# Designing a minibinder against phosphomevalonate kinase

The target was phosphomevalonate kinase from Endopterygota, possibly a single domain of the protein: MANVPDGVPRVLLLLSGKRKCGKDFLADALLQRLGTDRAQIVRISEPIKRHWAEAMGLDLAALLGDGAYKERYRRQMIEWSDGRRQEDYGVFCRAACATIDRPICIVSDVRRQTDVRYFREAYGPETRLRTVRIEASEQVRHGRGWQFQAGVDDVQSECDLDGYAGWDLVLTNERPDGVGELLDRLVQLIEC

The starting design was an 88-residue helical minibinder: SSEEVEAFLELIKETREELKAKGVSPETLTDLLSYLFIYFDNGKESAAEEVKKVLREMSPEELALVKGNEKMSELFRIADEQAAKRNQ

In silico complex, binder last:
């Protein structure tokens, strides 16, 4: 399938879930299943991290990773980005979407009801928009290294979608041996 | 404005280099300058409170270097002016 020349994908898959729910792992596995000729991952947080790396002299590769370096600066990035969203709720979604050039786009870090609103408003009926919530119990998330942090887990970027009822699909990521089934359901949602 | 943001960020880079060369830790500089930029950018008192907290937790030696730096004084002045405009 050819690249989409105007950045309008045929399928836009929005993934959401709390820290350590496994959404990034599932996004990467889904990309592998679909192939990089057909699909891409876009992260709303990436323009935020690029800004901080440039502005504050931080290591961008380390900020993009999944380690202690990123966690060290998470509160500052949340506070800055929240302020920007008050003036333009779509600013980071729009920046992230500038890189769309595949027919299937996976947005792996949707966190806000305004993120969902941005994508519904920005793309017309030619784009199939699919919304997925990925859940995992706190026990499973603790096993993956999650610990509650005040100022991180109790703020809008982590909690805003807790009451959202408009998911096309809710997936429970509790067992490692269940990943293949979750991927099958994601592929089915993309194709249908 | 975009020009004002770019000028502020350039001053941040220069200030960071000067204070780092005088021995202020990079982590302390990042905390101080990042919350100061947030305050400049959105005017929120919570960001100003974080700046004050970083200053109170500095060693006396680091604090003296920060308070004695002319560029740092200019950053504080610009941030206060910009925050005042946003809170009108």
């Amino acid at each position: 399938m050819a690249n989409v020349p105007d950045g309008v994908p045929r399928v836009l898959l929005l993934l959401s879930g709390k820290r350590k729910c496994g959404k990034d792992f599932l996004a990467d596995a889904l990309l592998q299943r679909l192939g990089t000729d057909r699909a891409q991952i876009v992260r709303i947080s990436e323009p935020i991290k690029r800004h901080w790396a440039e502005a504050m002299g931080l290591d961008l590769a380390a900020l993009l990773g999944d380690g202690a370096y990123k966690e060290r600066y998470r509160r500052q990035m949340i506070e800055w980005s929240d302020g920007r969203r008050q003036e333009d709720y779509g600013v980071f979604c729009r920046a992230a979407c500038a890189t769309i050039d595949r027919p299937i786009c996976i947005v792996s870090d949707v966190r806000r009801q305004t993120d969902v609103r941005y994508f519904r408003e920005a793309y017309g009926p030619e784009t199939r928009l699919r919304t997925v919530r990925i859940e995992a119990s706190e026990q499973v998330r603790h096993g993956r290294g999650w610990q509650f942090q005040a100022g991180v887990d109790d703020v809008q970027s982590e909690c805003d979608l807790d009451g959202y009822a408009g998911w096309d699909l809710v997936l429970t990521n509790e067992r490692p041996d269940g990943v293949g089934e979750l991927l099958d359901r994601l592929v089915q949602l993309i194709e249908c | 404005s975009s020009e004002e943001v770019e000028a502020f960020l350039e001053l941040i880079k220069e200030t960071r280099e000067e204070l780092k060369a005088k021995g202020v830790s990079p982590e302390t500089l990042t905390d101080l300058l990042s919350y100061l930029f947030i305050y400049f950018d959105n005017g929120k008192e919570s960001a100003a409170e974080e700046v004050k907290k970083v200053l109170r937790e500095m060693s006396p030696e680091e604090l003296a270097l920060v308070k004695g730096n002319e560029k740092m004084s200019e950053l504080f002045r610009i941030a206060d002016e910009q925050a005042a405009k946003r809170n009108q």

Every binding effect described here, like every structure, was predicted by computation rather than measured.

The binder sat against a largely helical patch of the target, mainly through its second helix. From that helix, S34, F37 and I38 together covered target H51, W52, M56, Q76, E79 and W80, while binder T30 and Y35 rested on target Y73 and Q76, respectively. Polar contacts lay to either side. Binder D31 formed a salt bridge with target R72 and a hydrogen bond with Q76, and binder D41 did the same with target R84 and W80. From the binder's other helices, L9 lay against target A55, S46 and the backbone of A47 hydrogen-bonded to target E79, and R86 paired with target E87.

A script chose the substitutions, applying each set to the running best, initially the starting design. All substitutions were in the binder.

(1) A47->E replaced a helix 3 alanine whose backbone hydrogen-bonded to target E79. It would seem that this left predicted affinity lower, and the starting design was kept. The glutamate sat near the likewise negative target E79, which lost its contacts with binder S46 and I38, although new contacts appeared with target R72 and R75. Charge repulsion, together with the disturbed packing, probably accounted for the loss.

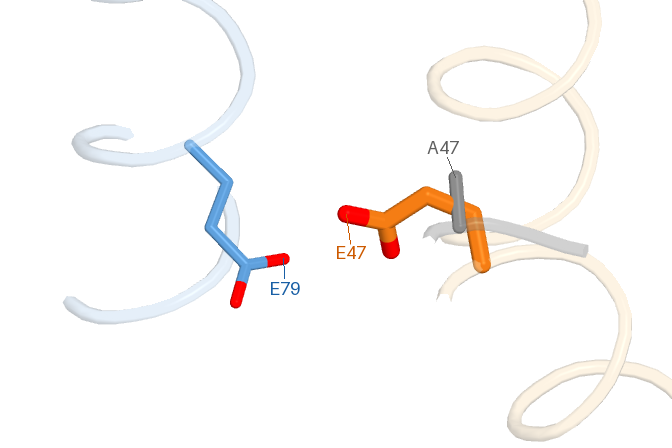
A47->E beside target E79, with the old side chain in gray, the new one in orange and the target in blue. Here and below, any dashes link polar atoms that lie close in one sampled model; the discussion ignores those that don't recur across predictions.

(2) I12->M changed a helix 1 residue that grazed target A55 and M56, while F37->D replaced the ring lying against target H51, M56 and W80. Relative to the running best, the pair made a far poorer predicted binder and was dropped. The variant could not be placed reliably on the target. Exchanging a large nonpolar ring for a small charged group, which is costly to bury, was the likelier cause, though the two substitutions were not separated.

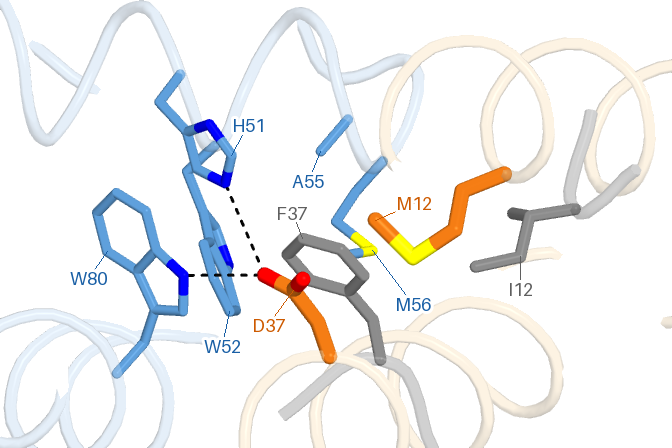
F37->D and I12->M with target H51, W52, A55, M56 and W80.

(3) N42->L replaced a helix 2 asparagine that only brushed target E79. The change increased the binder's predicted affinity, and this variant became the running best. The leucine settled against target W80, G83 and R84. A glycine leaves room on the face of a helix, and a nonpolar side chain plausibly filled that space while covering more of the neighboring tryptophan.

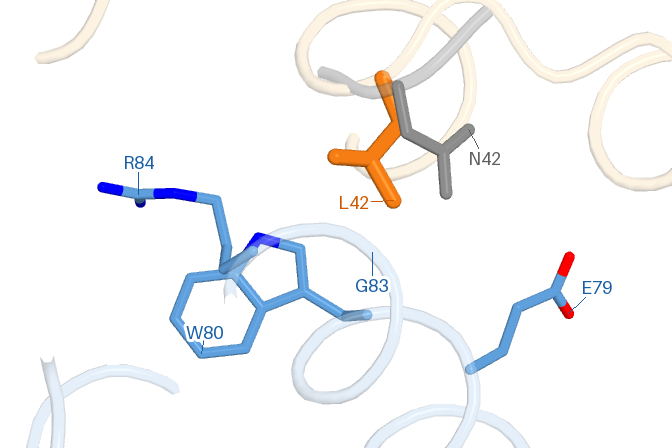
N42->L with target E79, W80, G83 and R84.

(4) F37->Y added a hydroxyl to the ring that now contacted target W52, M56 and W80, and F76->I changed a helix 5 residue with no lasting target contact. Predicted binding improved, and both were carried forward. Binder Y37 lay against target H51, M56 and W80 and hydrogen-bonded to H51, while binder I76 stayed out of the interface and L42 lost contact with target R84. Tyrosine seemed the likelier contributor, since it added a polar bond without giving up the ring, but this variant alone could not establish that.

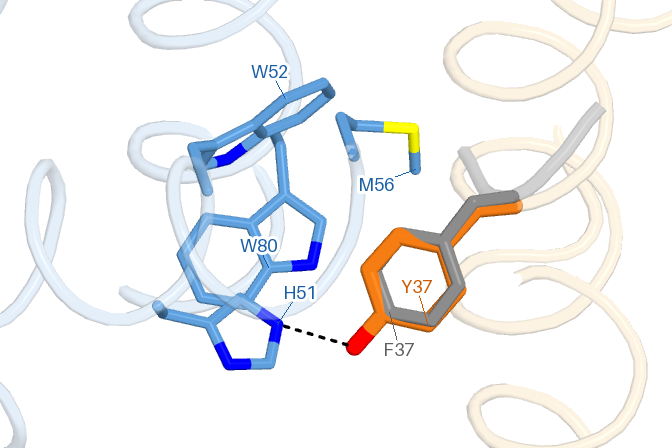
F37->Y with target H51, W52, M56 and W80.

(5) L33->R put a long, positive side chain on helix 2, where leucine had lightly touched target M56. Predicted binding stayed about level, and the substitution was not kept. The arginine hydrogen-bonded to the backbone of target M56, but binder R16 and S34 stopped packing against that residue. Some packing was also gained at target W52 and Q76, so gains and losses may have cancelled.

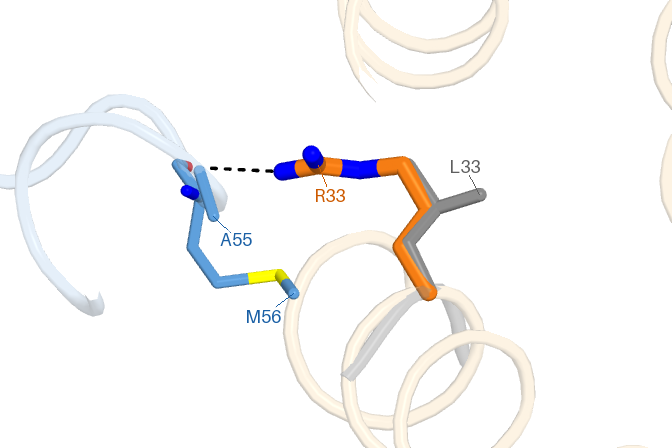
L33->R with target A55 and M56.

(6) I12->V shortened the residue skimming target A55 and M56, and D31->M replaced the aspartate paired with target R72. In this variant, the modelled association was about as strong as in the running best, which was retained. Binder V12 made only marginal contact with target A55, as did binder M31 with target Q76. The lost salt bridge had perhaps contributed little, as often happens when water competes for both charges.

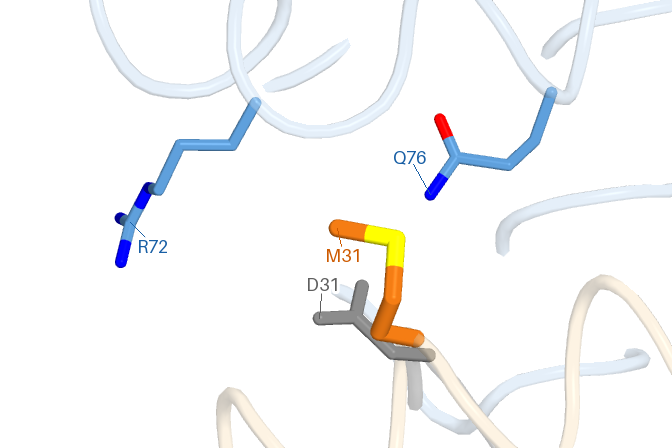
D31->M with target R72 and Q76.

(7) K13->I removed a helix 1 lysine that formed a salt bridge with target E54, and I38->R replaced the isoleucine nestled among target W52, Q76, E79 and W80. The pair appeared to leave predicted affinity far lower and was discarded. No dependable bound arrangement emerged. Forcing a long, charged side chain against two tryptophans was a plausible cause, although the loss of the lysine could also have mattered.

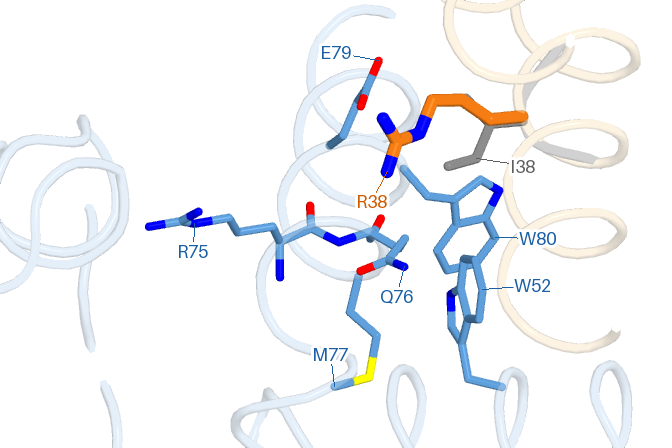
I38->R, laid onto the earlier design's pose, with target W52, R75, Q76, M77, E79 and W80.

(8) Y37->T replaced the tyrosine contacting target H51, M56 and W80, and K44->S changed a loop residue with no persistent partner on the target. Compared with the running best, this was predicted to be a far poorer binder, and neither substitution was kept. The threonine scarcely reached target M56, and the serine just brushed target E79. New contacts from binder I12 and R16 to target M56 did not compensate. As with aspartate earlier, position 37 probably suffered from losing the broad surface of an aromatic ring.

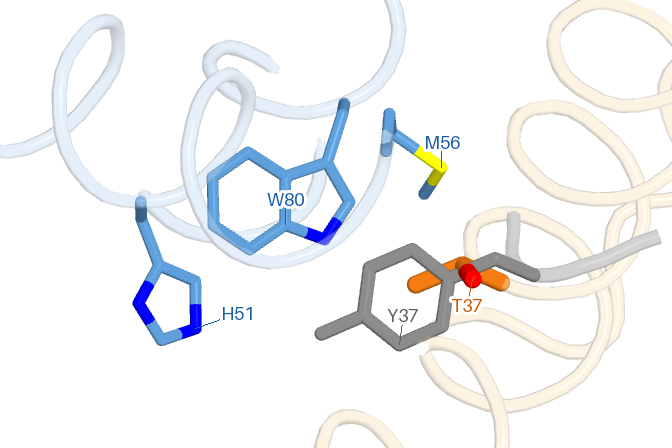
Y37->T with target H51, M56 and W80.

(9) L42->V shortened the side chain resting on target W80 and G83, and A47->D replaced an alanine by now only loosely touching target E79. Predicted affinity was essentially unaltered, so the running best stood. Valine kept both of leucine's contacts, suggesting that either nonpolar residue could serve. The aspartate lay against target E79 despite their like charges, and binder S46 lost its hydrogen bond there. An acid at position 47 therefore did not always bring a net cost. Aspartate's packing may have offset the repulsion, or the valine may have masked it.

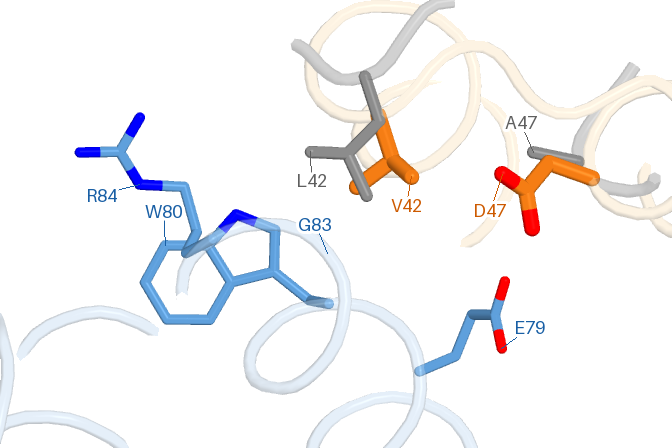
L42->V and A47->D with target E79, W80, G83 and R84.

(10) I38->N placed a polar residue of similar size where isoleucine contacted target W52, Q76, E79 and W80. Predicted binding worsened greatly, and isoleucine stayed. The asparagine still met both tryptophans and even hydrogen-bonded to target E79 and the backbone of Q76, while binder R16 lost its packing against target M56. A buried amide must give up its bonds to water, so the new hydrogen bonds probably could not repay the loss of nonpolar burial.

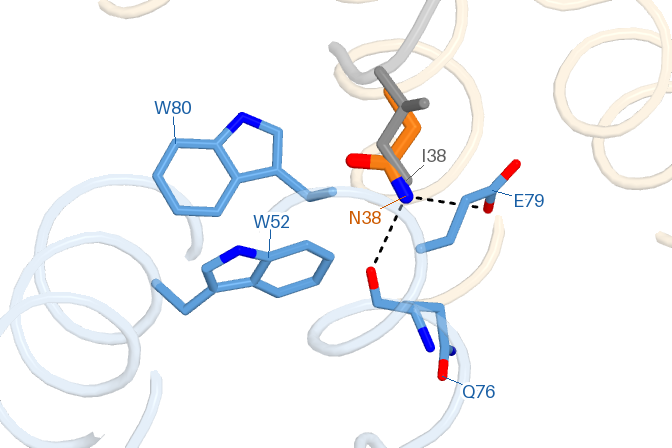
I38->N with target W52, Q76, E79 and W80.

(11) E27->F changed a helix 2 glutamate at the edge of contact with target R72, and I38->Y introduced a ring where isoleucine met target W52, Q76, E79 and W80. Computed binding went down sharply, and the pair was rejected. There was no trustworthy pose from which to read contacts. Tyrosine may have been too bulky for the space that isoleucine filled, though a contribution from position 27 could not be excluded.

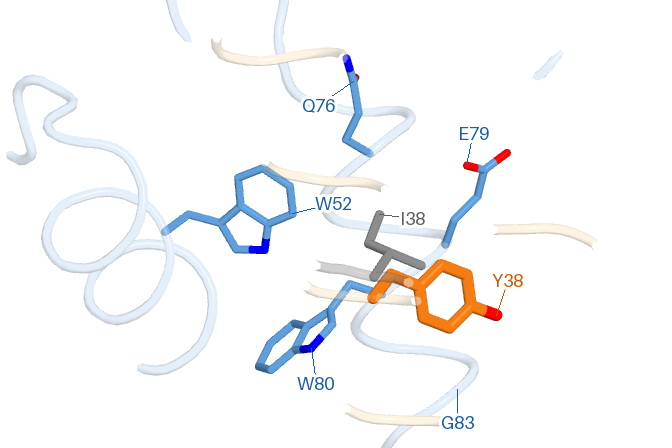
I38->Y with target W52, Q76, E79, W80 and G83.

(12) Y37->F removed the hydroxyl that bonded to target H51, leaving the ring that had covered H51, M56 and W80. In this variant, predicted binding was weaker than in the running best, so tyrosine remained. Phenylalanine lay against target W52, M56 and W80 but lost H51, and several contacts shifted elsewhere. Because binder I76 was still present, this reversal isolated the benefit of tyrosine, which most likely came from its hydrogen bond.

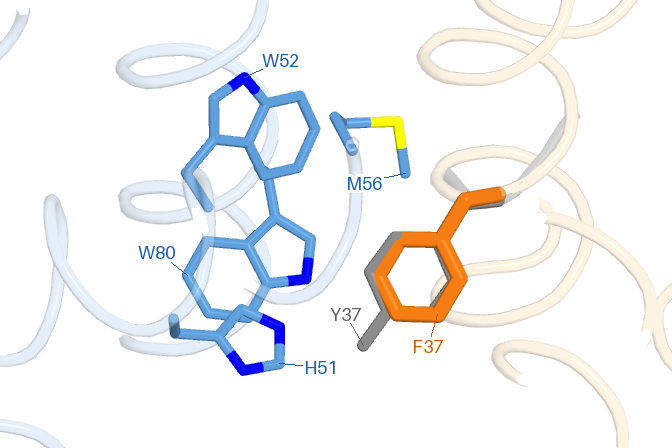
Y37->F with target H51, W52, M56 and W80.

(13) R16->V replaced a helix 1 arginine that hydrogen-bonded to the backbone of target A55 and lay along M56. This seemed to leave predicted affinity much lower, and arginine was retained. Valine made no sustained contact with the target, and binder I38 lost its packing against target E79, despite gains at target R72 and R84. Position 16 apparently needed the reach and hydrogen-bond donors that arginine supplied.

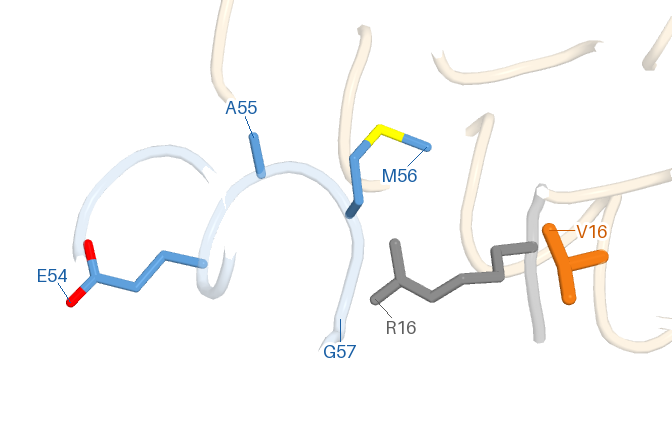
R16->V with target E54, A55, M56 and G57.

(14) P26->H changed a helix 2 proline with no regular target contact, and T30->V replaced the threonine resting on target Y73. Relative to the running best, the pair made a better predicted binder, and both were carried forward. The histidine skimmed target M56, G57, L58 and Y73, while the valine fitted against L58 as well as Y73. Binder I12 gained packing with target M56, binder E27 a salt bridge with target R72, and binder S34 a hydrogen bond with target W52. Swapping threonine's hydroxyl for a methyl plausibly suited its nonpolar neighbors, but either substitution could have contributed.

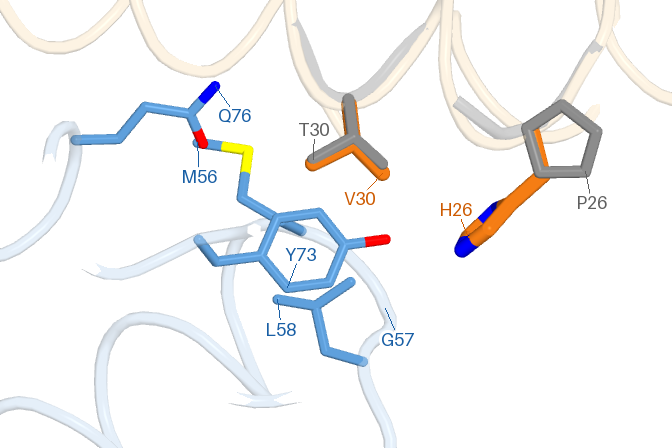
T30->V and P26->H with target M56, G57, L58, Y73 and Q76.

(15) H26->N replaced the histidine that lightly touched target M56, G57, L58 and Y73. Predicted binding held, and the running best was unchanged. Asparagine found no stable contact, so the histidine's glancing ones seemed dispensable. This pointed toward binder V30 as the source of the preceding gain, although removing the proline might also have helped.

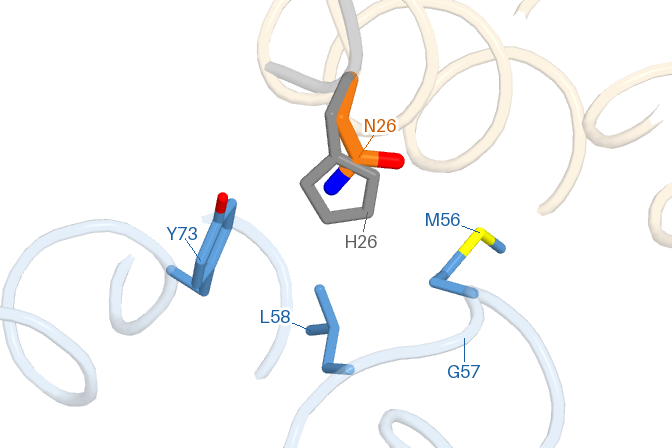
H26->N with target M56, G57, L58 and Y73.

(16) L33->E changed the leucine grazing target M56, and R86->K replaced the helix 5 arginine paired with target E87. Predicted binding stayed roughly where it was, and neither was adopted. The glutamate still grazed target M56, whereas the lysine did not maintain the salt bridge. Binder I12's packing with target M56 and binder S34's hydrogen bond to target W52 also disappeared. Both substituted positions appeared peripheral, with position 33 having now accepted either charge.

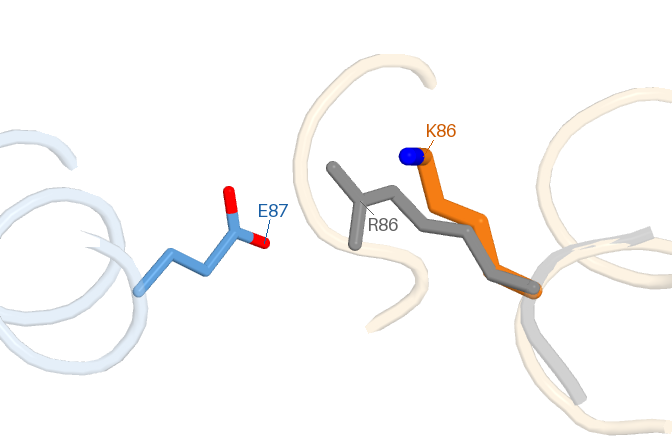
R86->K with target E87.

(17) Y39->R changed a helix 2 residue with no consistent target contact, and R86->K again replaced the partner of target E87. In this variant, modelled binding was about as strong as in the running best, which stayed in place. Neither new side chain engaged the target. Binder K44 gained a salt bridge with target E79, and binder I12 and S34 lost the same contacts as in the previous variant. Once more, the bridge to target E87 seemed to matter little.

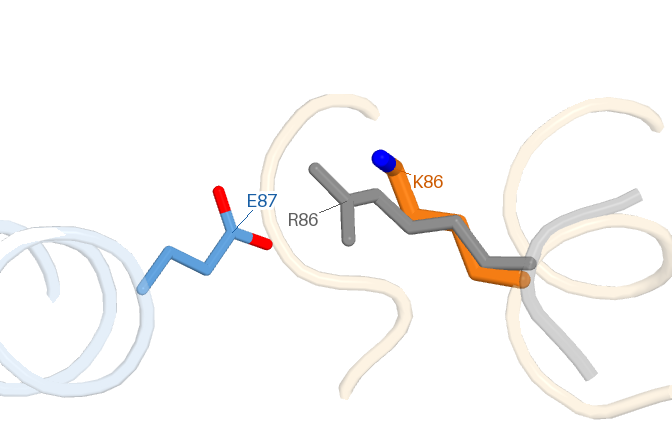
R86->K beside target E87.

The best design overall was variant 14, which carried P26->H, T30->V, F37->Y, N42->L and F76->I. It had a confidently modelled interface and was predicted to bind far better than the starting design.

Its sequence was: SSEEVEAFLELIKETREELKAKGVSHETLVDLLSYLYIYFDLGKESAAEEVKKVLREMSPEELALVKGNEKMSELIRIADEQAAKRNQ

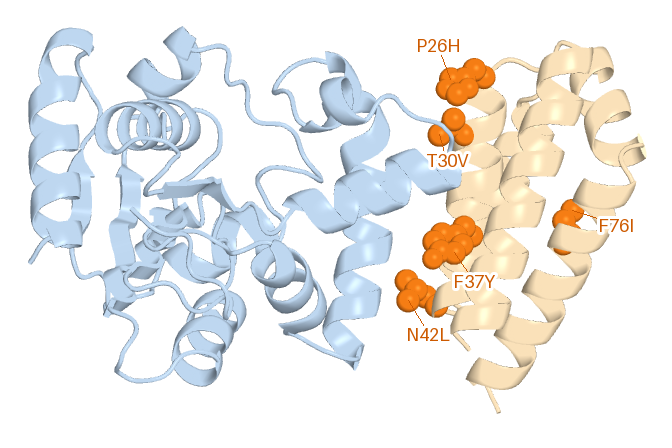
The whole final complex, with the target in pale blue, the binder in pale orange and the side chains that differ from the start as orange spheres.

The predictions favored a binder whose second helix covered target W52, M56 and W80 with well-fitted, largely nonpolar side chains. Binder position 38 did best with isoleucine, and position 37 with an aromatic ring, preferably a tyrosine able to hydrogen-bond to target H51. Leucine at binder position 42 extended this cover toward target G83, and valine appeared to serve as well. At the other end, valine at binder position 30 probably helped by meeting target L58 and Y73. From helix 1, the predictions favored a long arginine at position 16, reaching the backbone of target A55. Binder S34, Y35 and D41 also remained in the interface, but their importance was not tested.

The changes to avoid, on these predictions, were polar, charged or bulky replacements at binder position 38, small polar residues at 37, a short side chain such as valine at 16, and glutamate at 47 beside target E79. Binder positions 26 and 33 and the salt bridges from 31 and 86 appeared more forgiving. An added hydrogen bond seemed to help only where the nonpolar packing around it was largely preserved.